Interviewer: The target is heptaprenylglyceryl phosphate synthase, with this sequence: MLYNRKAWKHVFKLDPAKSLTSDQIREVCQSGTDAIVVGGTDNVTLEGVINLLSQIRMYSIPCVLEVSTVDAITPGFDFYDIPIVLNSQEKKWVLDAQHQAIKQFGPMIDWSELTTEGYVILNPEAKAYQLTNCYLPDREDVIAYAQMAEQMFNLPILYLEYSGTYGDPELVRQVKQHLNKTQLVYGGGITTLEQAKEMAQYADTIVVGNSLYDNFAESIETVHVKK

The starting binder is a nanobody: EVQLVESGGGLVQPGRSLTLSCAASGFTLGLSIIGWYRQAPGKQRELVAAINYDMPANADSVKGRFTISRDNAKNSIYLQMNSLRPEDTALYYCAALPYNSPDVRFYWGQGTQVTVSS

A model of the two together, with the target as the first chain:
């Protein structure tokens, strides 16, 4: 394993079901971001993943597949992130999908590339929240999930997901206070460098995704949080 | 050295068929990702068809018309194109991500032109 992902401060997330131009993908890959995450909620297909991967692999940048369906898993990524949706009310999104994927593809898995993410989805209007049948945790719930992720499950990542909504920096700060080993990742609603800087005060890693498709020029500037 | 060389392009009439070939060297096709891409004038390069392990994947625009295959003994990749349409006119590229590639890089051929017109 050649990459130290604990040092990643800023990553861009690209959706294989959405379009950026080849020039925009080049700008993202050459922006100075620490890594590219490929993933999405809707219409994630194998051909979409391979097409996007082939464009990213023209550049020297770590590339992660955030696995949403077994049908879209392909070799060629540096890491495979396996979400466990901690605030889902359905066993499928906590255990069963992962169990079935490992049963089917286990012999082909390089376990050193696999990383488990404890997801807490905090936006009730997000497609992922609805598809995974989440409930909306209060602050004490989120802190308890953070402690469960680190102390009970030894998860390497806790991911606070707000999707298209900018979250609460005070909650992110409080969650970080309860994590010593587990990497705190924040995603959602970052559209400006100022927002990126605010969340990066507390989160170990920020993820910028949806805003690339709405306001590419301003979103690409979020990479400067790394200064 | 990894090399991919396409052949079989040309001018064809709408409704006809064409087979593209790609000779691969410098790696084994076996567990590699292999694919065909195309780029029409003024458009971005797009995936047409790929094989990931044993599972083929086709772009929606060519489903039911194009079939990707490989011949591991000849180290060759093929694209069978049936029911060709004018919008299939493009430069077609063979691409591969070799299994166990230390640089984790897609390799591209030079392309072969397919022109579909009356």
């Amino acid at each position: 394993m050649l990459y130290n992902r604990k040092a990643w401060k800023h990553v861009f997330k690209l959706d294989p079901a959405k379009s950026l131009t080849s020039d925009q993908i080049r700008e993202v890959c050459q922006s100075g971001t620490d890594a590219i995450v490929v993933g999405g909620t809707d219409n994630v297909t194998l051909e979409g993943v391979i097409n996007l991967l082939s464009q990213i692999r023209m550049y020297s940048i770590p590339c992660v597949l955030e696995v949403s369906t077994v049908d879209a898993i392909t070799p060629g990524f540096d890491f495979y992130d396996i979400p466990i949706v901690l605030n889902s009310q359905e066993k499928k999104w906590v255990l069963d999908a992962q169990h079935q994927a490992i049963k089917q593809f286990g012999p082909m898995i390089d376990w050193s590339e696999l990383t488990t993410e404890g997801y807490v989805i905090l936006n009730p209007e997000a497609k992922a929240y609805q598809l995974t049948n989440c409930y909306l945790p209060d602050r004490e719930d989120v802190i308890a999930y953070a402690q469960m992720a680190e102390q009970m499950f030894n998860l390497p990542i806790l991911y606070l997901e707000y999707s298209g909504t900018y979250g609460d920096p005070e909650l992110v700060r409080q969650v970080k206070q309860h994590l010593n080993k587990t990497q705190l990742v924040y995603g959602g609603g970052i559209t400006t460098l100022e927002q990126a800087k605010e969340m990066a005060q507390y989160a170990d890693t920020i993820v910028v995704g949806n805003s690339l498709y709405d306001n590419f020029a301003e979103s690409i500037e979020t990479v400067h949080v790394k200064k | 050295e990894v090399q991919l060389v396409e052949s079989g392009g040309g001018l064809v009439q709408p409704g006809r068929s064409l087979t593209l070939s790609c000779a691969a060297s410098g790696f084994t096709l076996g567990l590699s990702i292999i694919g065909w891409y195309r780029q029409a004038p003024g458009k971005q390069r797009e995936l047409v068809a790929a094989i990931n392990y044993d599972m083929p994947a086709n772009a929606d625009s060519v489903k039911g018309r194009f079939t990707i295959s490989r011949d591991n003994a000849k180290n060759s990749i093929y694209l069978q194109m049936n029911s060709l349409r004018p919008e299939d006119t493009a430069l077609y590229y063979c691409a591969a991500l070799p299994y166990n590639s230390p640089d984790v890089r897609f390799y591209w051929g030079q392309g072969t032109q397919v022109t579909v017109s009356s």

Where do they meet?

Designer: The binder covers a helical stretch of the target from Leu46 to Arg57 and a loop around Pro75, using its three CDR loops and framework residues such as Tyr37 and Leu47. Numbering runs sequentially along each chain, without an antibody scheme. All structures and binding outcomes here come from a predictive model, and none is measured.

Interviewer: The first step is Met55Tyr/Ala57Ile/Val104Ile. What do those binder residues touch, and what happens?

Designer: In CDR2, Met55 grazes target Leu46, and Ala57 rests on target Leu46 and Glu47. In CDR3, Val104 lies against target Arg57 and Gly76. The variant ranks lower than the start, which remains the current lead. It has no reliable pose, so contacts offer no explanation and no single mutation can be blamed.

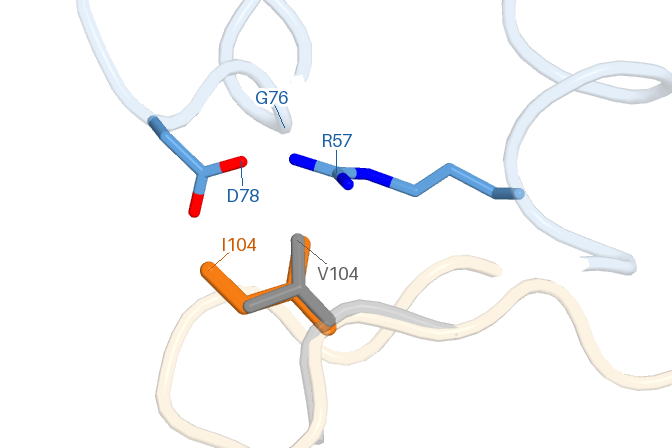
Val104Ile near target Arg57, Gly76 and Asp78, with the old side chain gray, the new one orange and target residues blue. Dashes in these pictures mark polar contacts in a single prediction; only those that persist from model to model count as bonds in the text.

Interviewer: What about Val104Glu alone, putting an acid beside target Arg57?

Designer: Predicted binding is about the same, so valine stays. The glutamate forms a salt bridge with target Arg57 but also sits near target Asp78 and Glu113. Attraction and repulsion may roughly cancel.

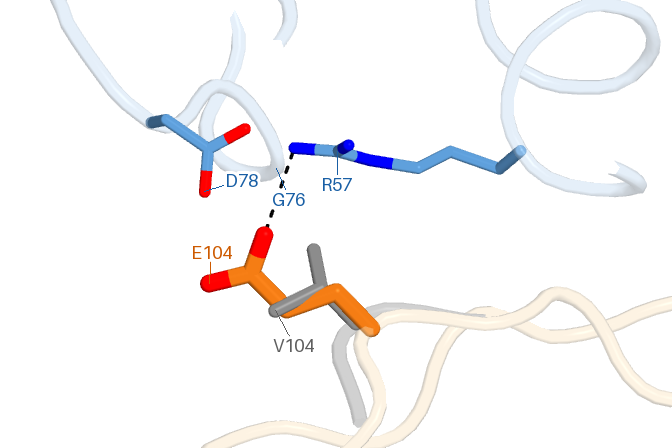
Val104Glu with target Arg57, Gly76 and Asp78.

Interviewer: And Asn58Arg, in CDR2?

Designer: Asn58 only brushes target Glu47. The variant ranks level with the start and is not kept. Arginine makes the same marginal contact, with no salt bridge, which probably explains why an opposite charge adds nothing here.

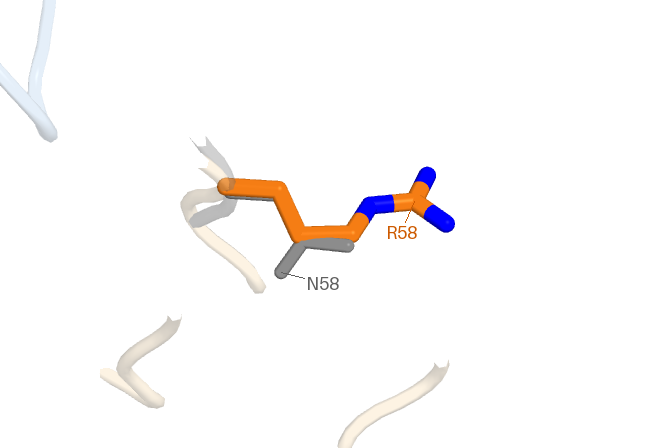
Asn58Arg, with no target residue close enough to be drawn.

Interviewer: How does Val104Lys fare?

Designer: It replaces that same valine against target Arg57 and Gly76. Computed binding goes up sharply, and this becomes the current lead. Lysine keeps both contacts, adds a backbone hydrogen bond to target Arg57 and forms a salt bridge with target Glu113. Its long hydrocarbon stem likely does the valine's packing while carrying a positive tip out to the acid.

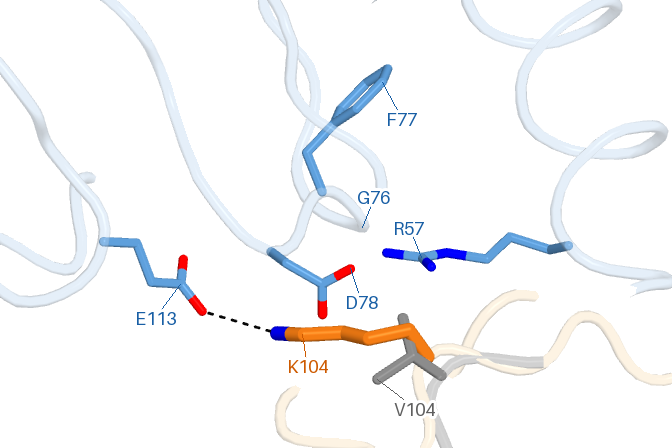
Val104Lys among target Arg57, Gly76, Phe77, Asp78 and Glu113.

Interviewer: With that lysine in place, what does Leu31Tyr do?

Designer: Leu31, in CDR1, has no consistent contact with the target. The mutation is predicted to be harmless but brings no gain, and leucine stays. Tyrosine finds no steady partner either.

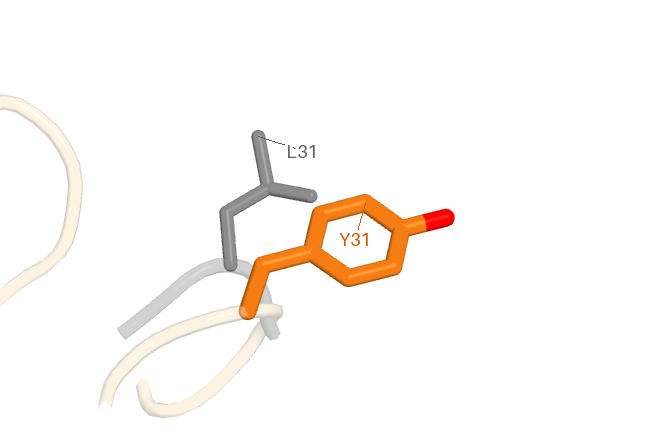
Leu31Tyr, with no target residue within drawing range.

Interviewer: What happens with Lys104Ala?

Designer: The lysine touches target Arg57 and Gly76 and pairs with Glu113. With alanine, predicted binding is weaker. The packing and backbone hydrogen bond to target Arg57 survive, but the other two contacts go, suggesting that lysine's value lies in its side chain's reach and charge.

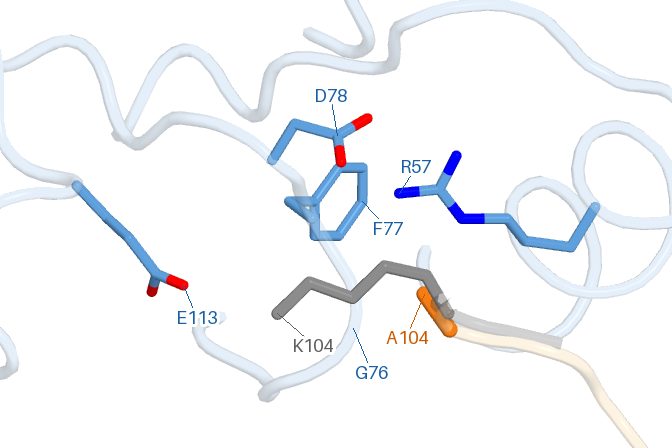
Lys104Ala with target Arg57, Gly76, Asp78 and Glu113.

Interviewer: And Lys104Arg, offering target Glu113 a different positive group?

Designer: It ranks lower, so lysine stays. Arginine forms salt bridges with target Asp78 and Glu113 and a hydrogen bond to the backbone of target Phe77. However, it loses target Gly76 and brings its charge close to target Arg57. Those costs may outweigh the added bonds, so placement of the charge seems to matter.

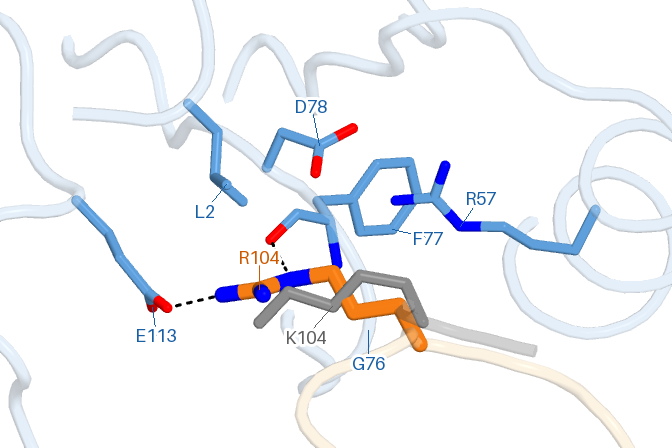
Lys104Arg with target Arg57, Gly76, Phe77, Asp78 and Glu113.

Interviewer: Back in CDR2, what comes of Tyr53Arg?

Designer: In the current lead, Tyr53 leans on target Pro75 and Met108. Computed binding hardly moves, and the mutation is left out. Arginine keeps only the Met108 contact, and binder Trp108 loses touch with target Ser54. Neither lost contact appears essential.

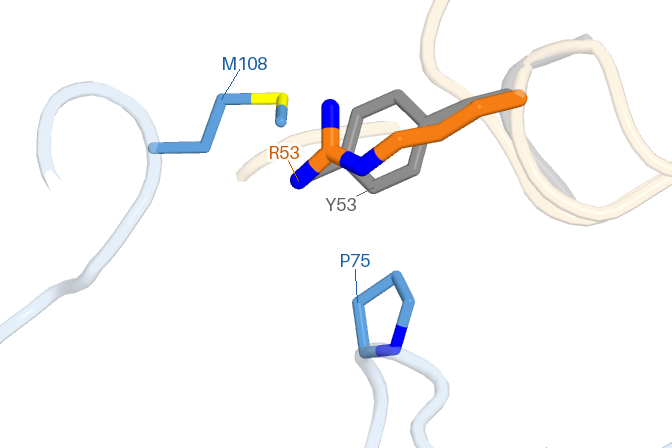
Tyr53Arg beside target Pro75 and Met108.

Interviewer: Phe106Tyr adds a hydroxyl in CDR3. Where does that ring sit?

Designer: On the target helix, against Leu53, Ser54 and Arg57. The mutation is predicted to be harmful, and phenylalanine stays. Tyrosine still meets target Ser54 and Arg57 but loses Leu53. A hydroxyl is costly to bury without a partner, so it may shift the ring off that nonpolar residue.

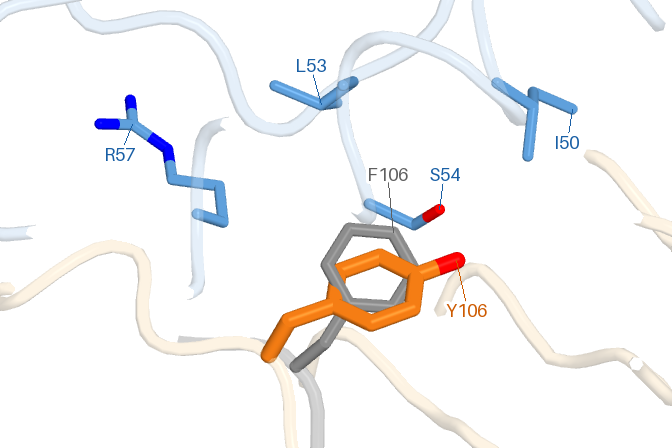
Phe106Tyr with target Ile50, Leu53, Ser54 and Arg57.

Interviewer: What about Tyr53Glu, replacing the ring on target Pro75 and Met108 with an acid?

Designer: The ranking is essentially unchanged, and the current lead stands. Glutamate retains target Met108 alone, while binder Asn52 stops packing against target Leu46 and Thr74. Since either charge is tolerated, binder position 53 seems undemanding.

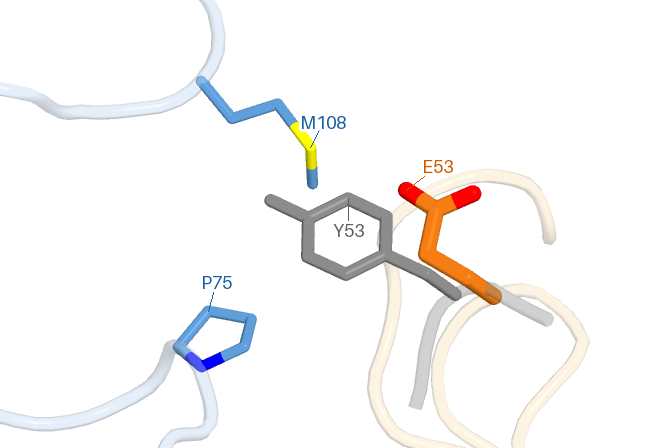
Tyr53Glu beside target Pro75 and Met108.

Interviewer: How does Leu97Val compare?

Designer: Leu97, in CDR3, sits against target Gly76. Computed binding goes down steeply, so leucine is retained. The variant cannot be placed on the target with confidence, leaving no contacts to inspect. One possibility is that valine, shorter and branched nearer the backbone, fails to reach the target loop or alters the shape of CDR3.

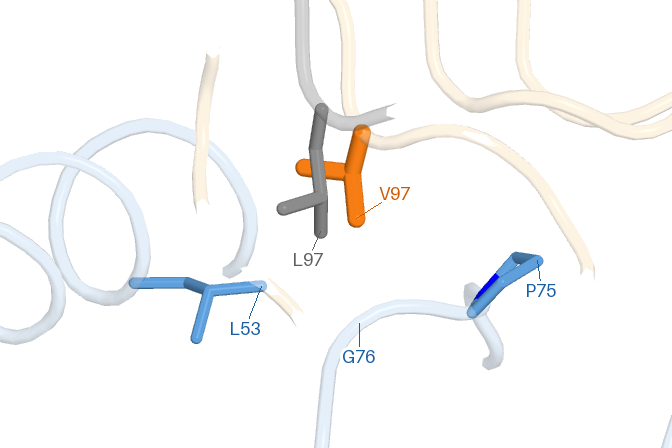
Leu97Val near target Leu53, Pro75 and Gly76.

Interviewer: The next step is Leu31Phe/Leu97Gln/Phe106Thr. What is the result?

Designer: Leu31 has no steady partner, Leu97 meets target Gly76, and Phe106 covers target Leu53, Ser54 and Arg57. The combination ranks far lower and is dropped, with no dependable pose. Making two hydrophobic contact residues polar is a plausible cause, consistent with the single mutations at 97 and 106, but this step cannot divide the blame.

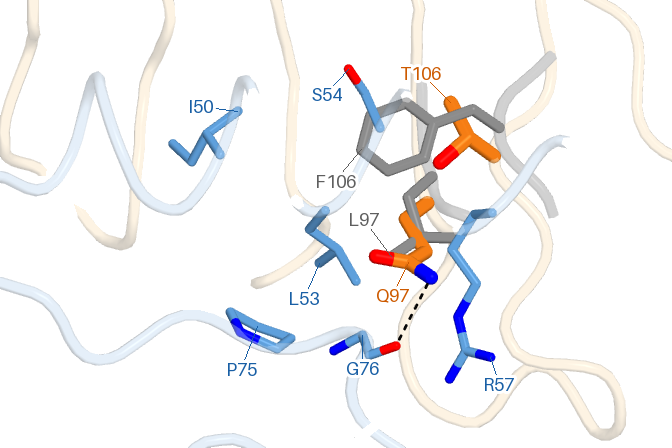
Leu97Gln/Phe106Thr with target Leu53, Ser54, Arg57, Pro75 and Gly76.

Interviewer: What does Ala57Phe do to the binder?

Designer: The alanine rests on target Leu46 and Glu47. Predicted binding holds steady, and alanine stays. The ring adds target Ile50, and binder Tyr53 and Asp60 gain contacts, but binder Tyr37 and Gln44 lose their hydrogen bonds to target Ser54 and Ser22, respectively. The gains and losses may offset each other.

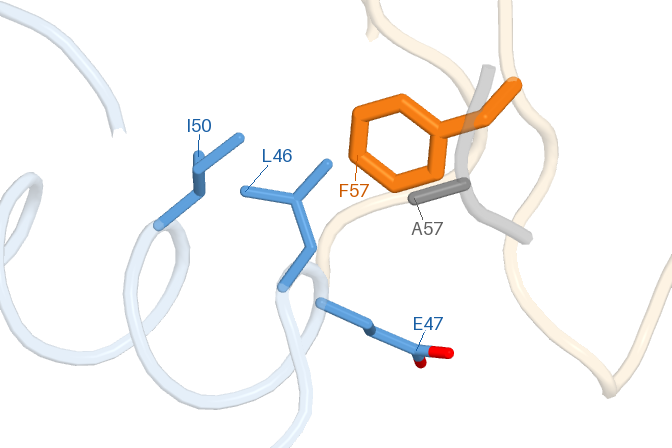
Ala57Phe with target Leu46, Glu47 and Ile50.

Interviewer: And Asn58Ile, at the position that skims target Glu47?

Designer: Predicted binding is stronger, making this the current lead. Isoleucine still scarcely touches target Glu47, so the contacts do not explain the gain. An effect on CDR2's own conformation, one that arginine does not provide, is conceivable.

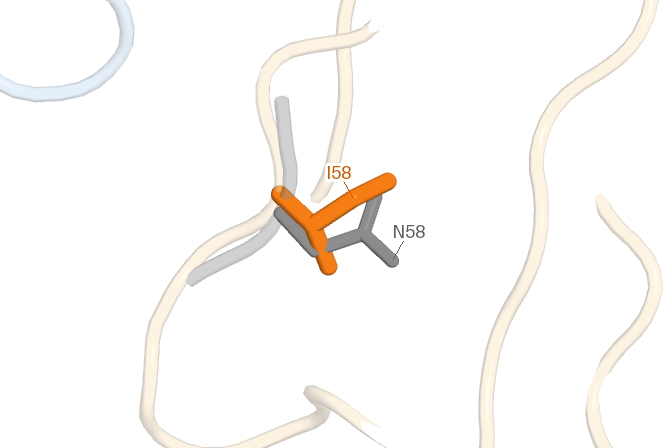
Asn58Ile, with no target residue near enough to show.

Interviewer: Building on Ile58 and Lys104, what about Met55Arg?

Designer: Met55 lies against target Leu46. The mutation is predicted to be helpful and joins the current lead. Arginine keeps that contact and hydrogen bonds to the backbone of target Val70, Asp71 and Ile73. Meanwhile, binder Asn52 loses its packing against target Leu46 and its hydrogen bonds to target Ile73 and Thr74. Arginine's several donors suit a loop's exposed carbonyls, which probably more than repays that loss.

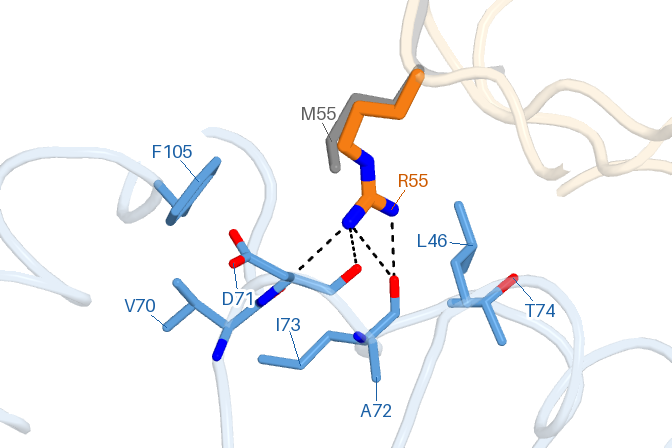
Met55Arg with target Leu46 and the target loop from Val70 to Thr74.

Interviewer: How does Leu31Phe/Asn52Val/Ile58Tyr turn out?

Designer: By now Leu31 touches target Met108, Asn52 sits against target Pro75, and Ile58 grazes target Glu47. The variant ranks higher, and all three mutations enter the current lead. Each new residue has the same partner as the old one, so the contacts give no clear reason. Valine may suit a spot where asparagine has lost its hydrogen bonds to the target, but no mutation can be credited separately.

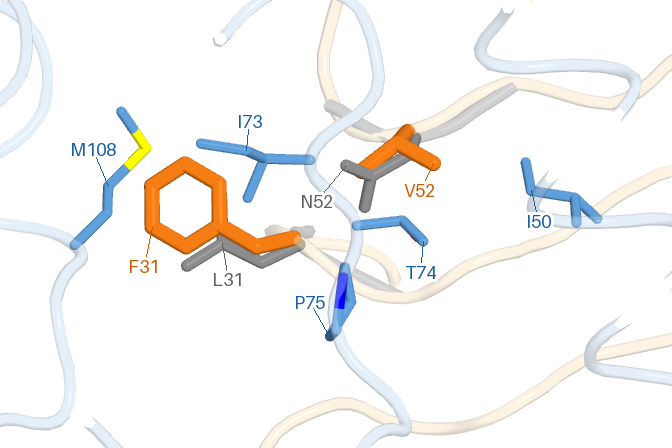
Leu31Phe/Asn52Val with target Ile50, Ile73, Thr74, Pro75 and Met108.

Interviewer: What does Asn100Gly change?

Designer: Asn100, in CDR3, makes no lasting contact with the target. Computed binding stays about where it is, and asparagine remains. Glycine has no steady partner either, and a new contact between binder Arg55 and target Phe105 brings no evident benefit.

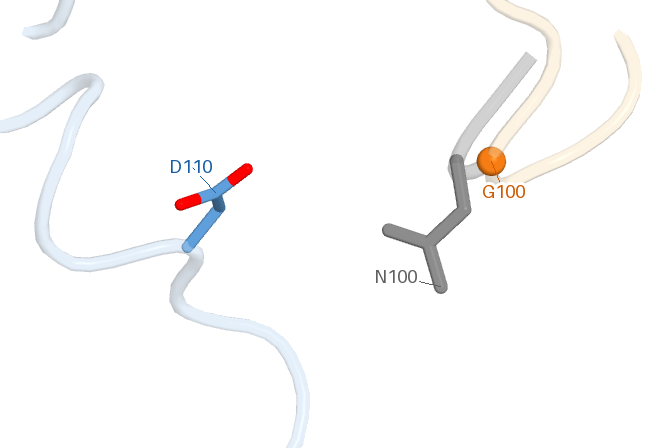
Asn100Gly near target Asp110.

Interviewer: Which design is best overall?

Designer: The one carrying Leu31Phe/Asn52Val/Met55Arg/Asn58Tyr/Val104Lys relative to the start. It ranks far higher than the start, and its interface is predicted with confidence. Its sequence is: EVQLVESGGGLVQPGRSLTLSCAASGFTLGFSIIGWYRQAPGKQRELVAAIVYDRPAYADSVKGRFTISRDNAKNSIYLQMNSLRPEDTALYYCAALPYNSPDKRFYWGQGTQVTVSS

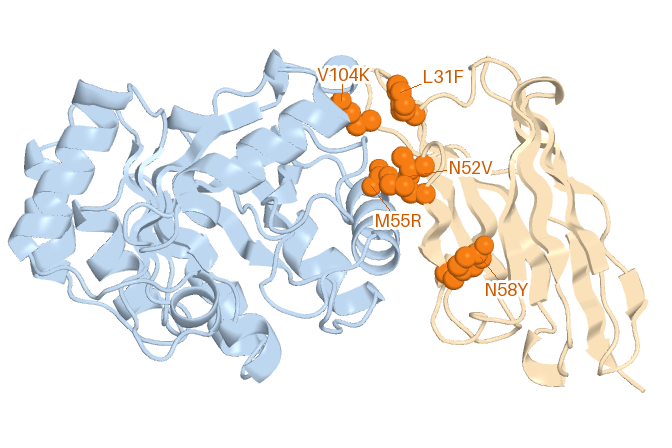
The whole final complex, with the target pale blue, the binder pale orange and side chains that differ from the start as orange spheres.

Interviewer: So what does this target want from a binder?

Designer: The predictions favor a nonpolar center with well-placed positive side chains around it. Binder Ile33, Leu47 and Ala50 gather on target Ile50, binder Val52 and Tyr99 meet target Pro75, and framework Tyr37 and Gln44 supply hydrogen bonds, though no step isolates these roles. The evidence is firmer for binder Leu97 on target Gly76 and binder Phe106 on target Leu53, where even conservative replacements weaken predicted binding.

At binder position 104, the predictions prefer lysine, reaching target Glu113, over valine, glutamate, alanine or arginine. At 55 they favor arginine, bonding to the target loop's backbone. At 58, isoleucine is predicted to help alone, and tyrosine is part of a favored combination with Phe31 and Val52, for reasons the contacts leave open.

They argue against shortening binder Leu97, adding polarity to Phe106 or treating lysine and arginine as interchangeable at 104. A charge at binder position 53, a ring at 57 and glycine at 100 bring no predicted gain, and extra contacts alone are no guarantee of a higher rank.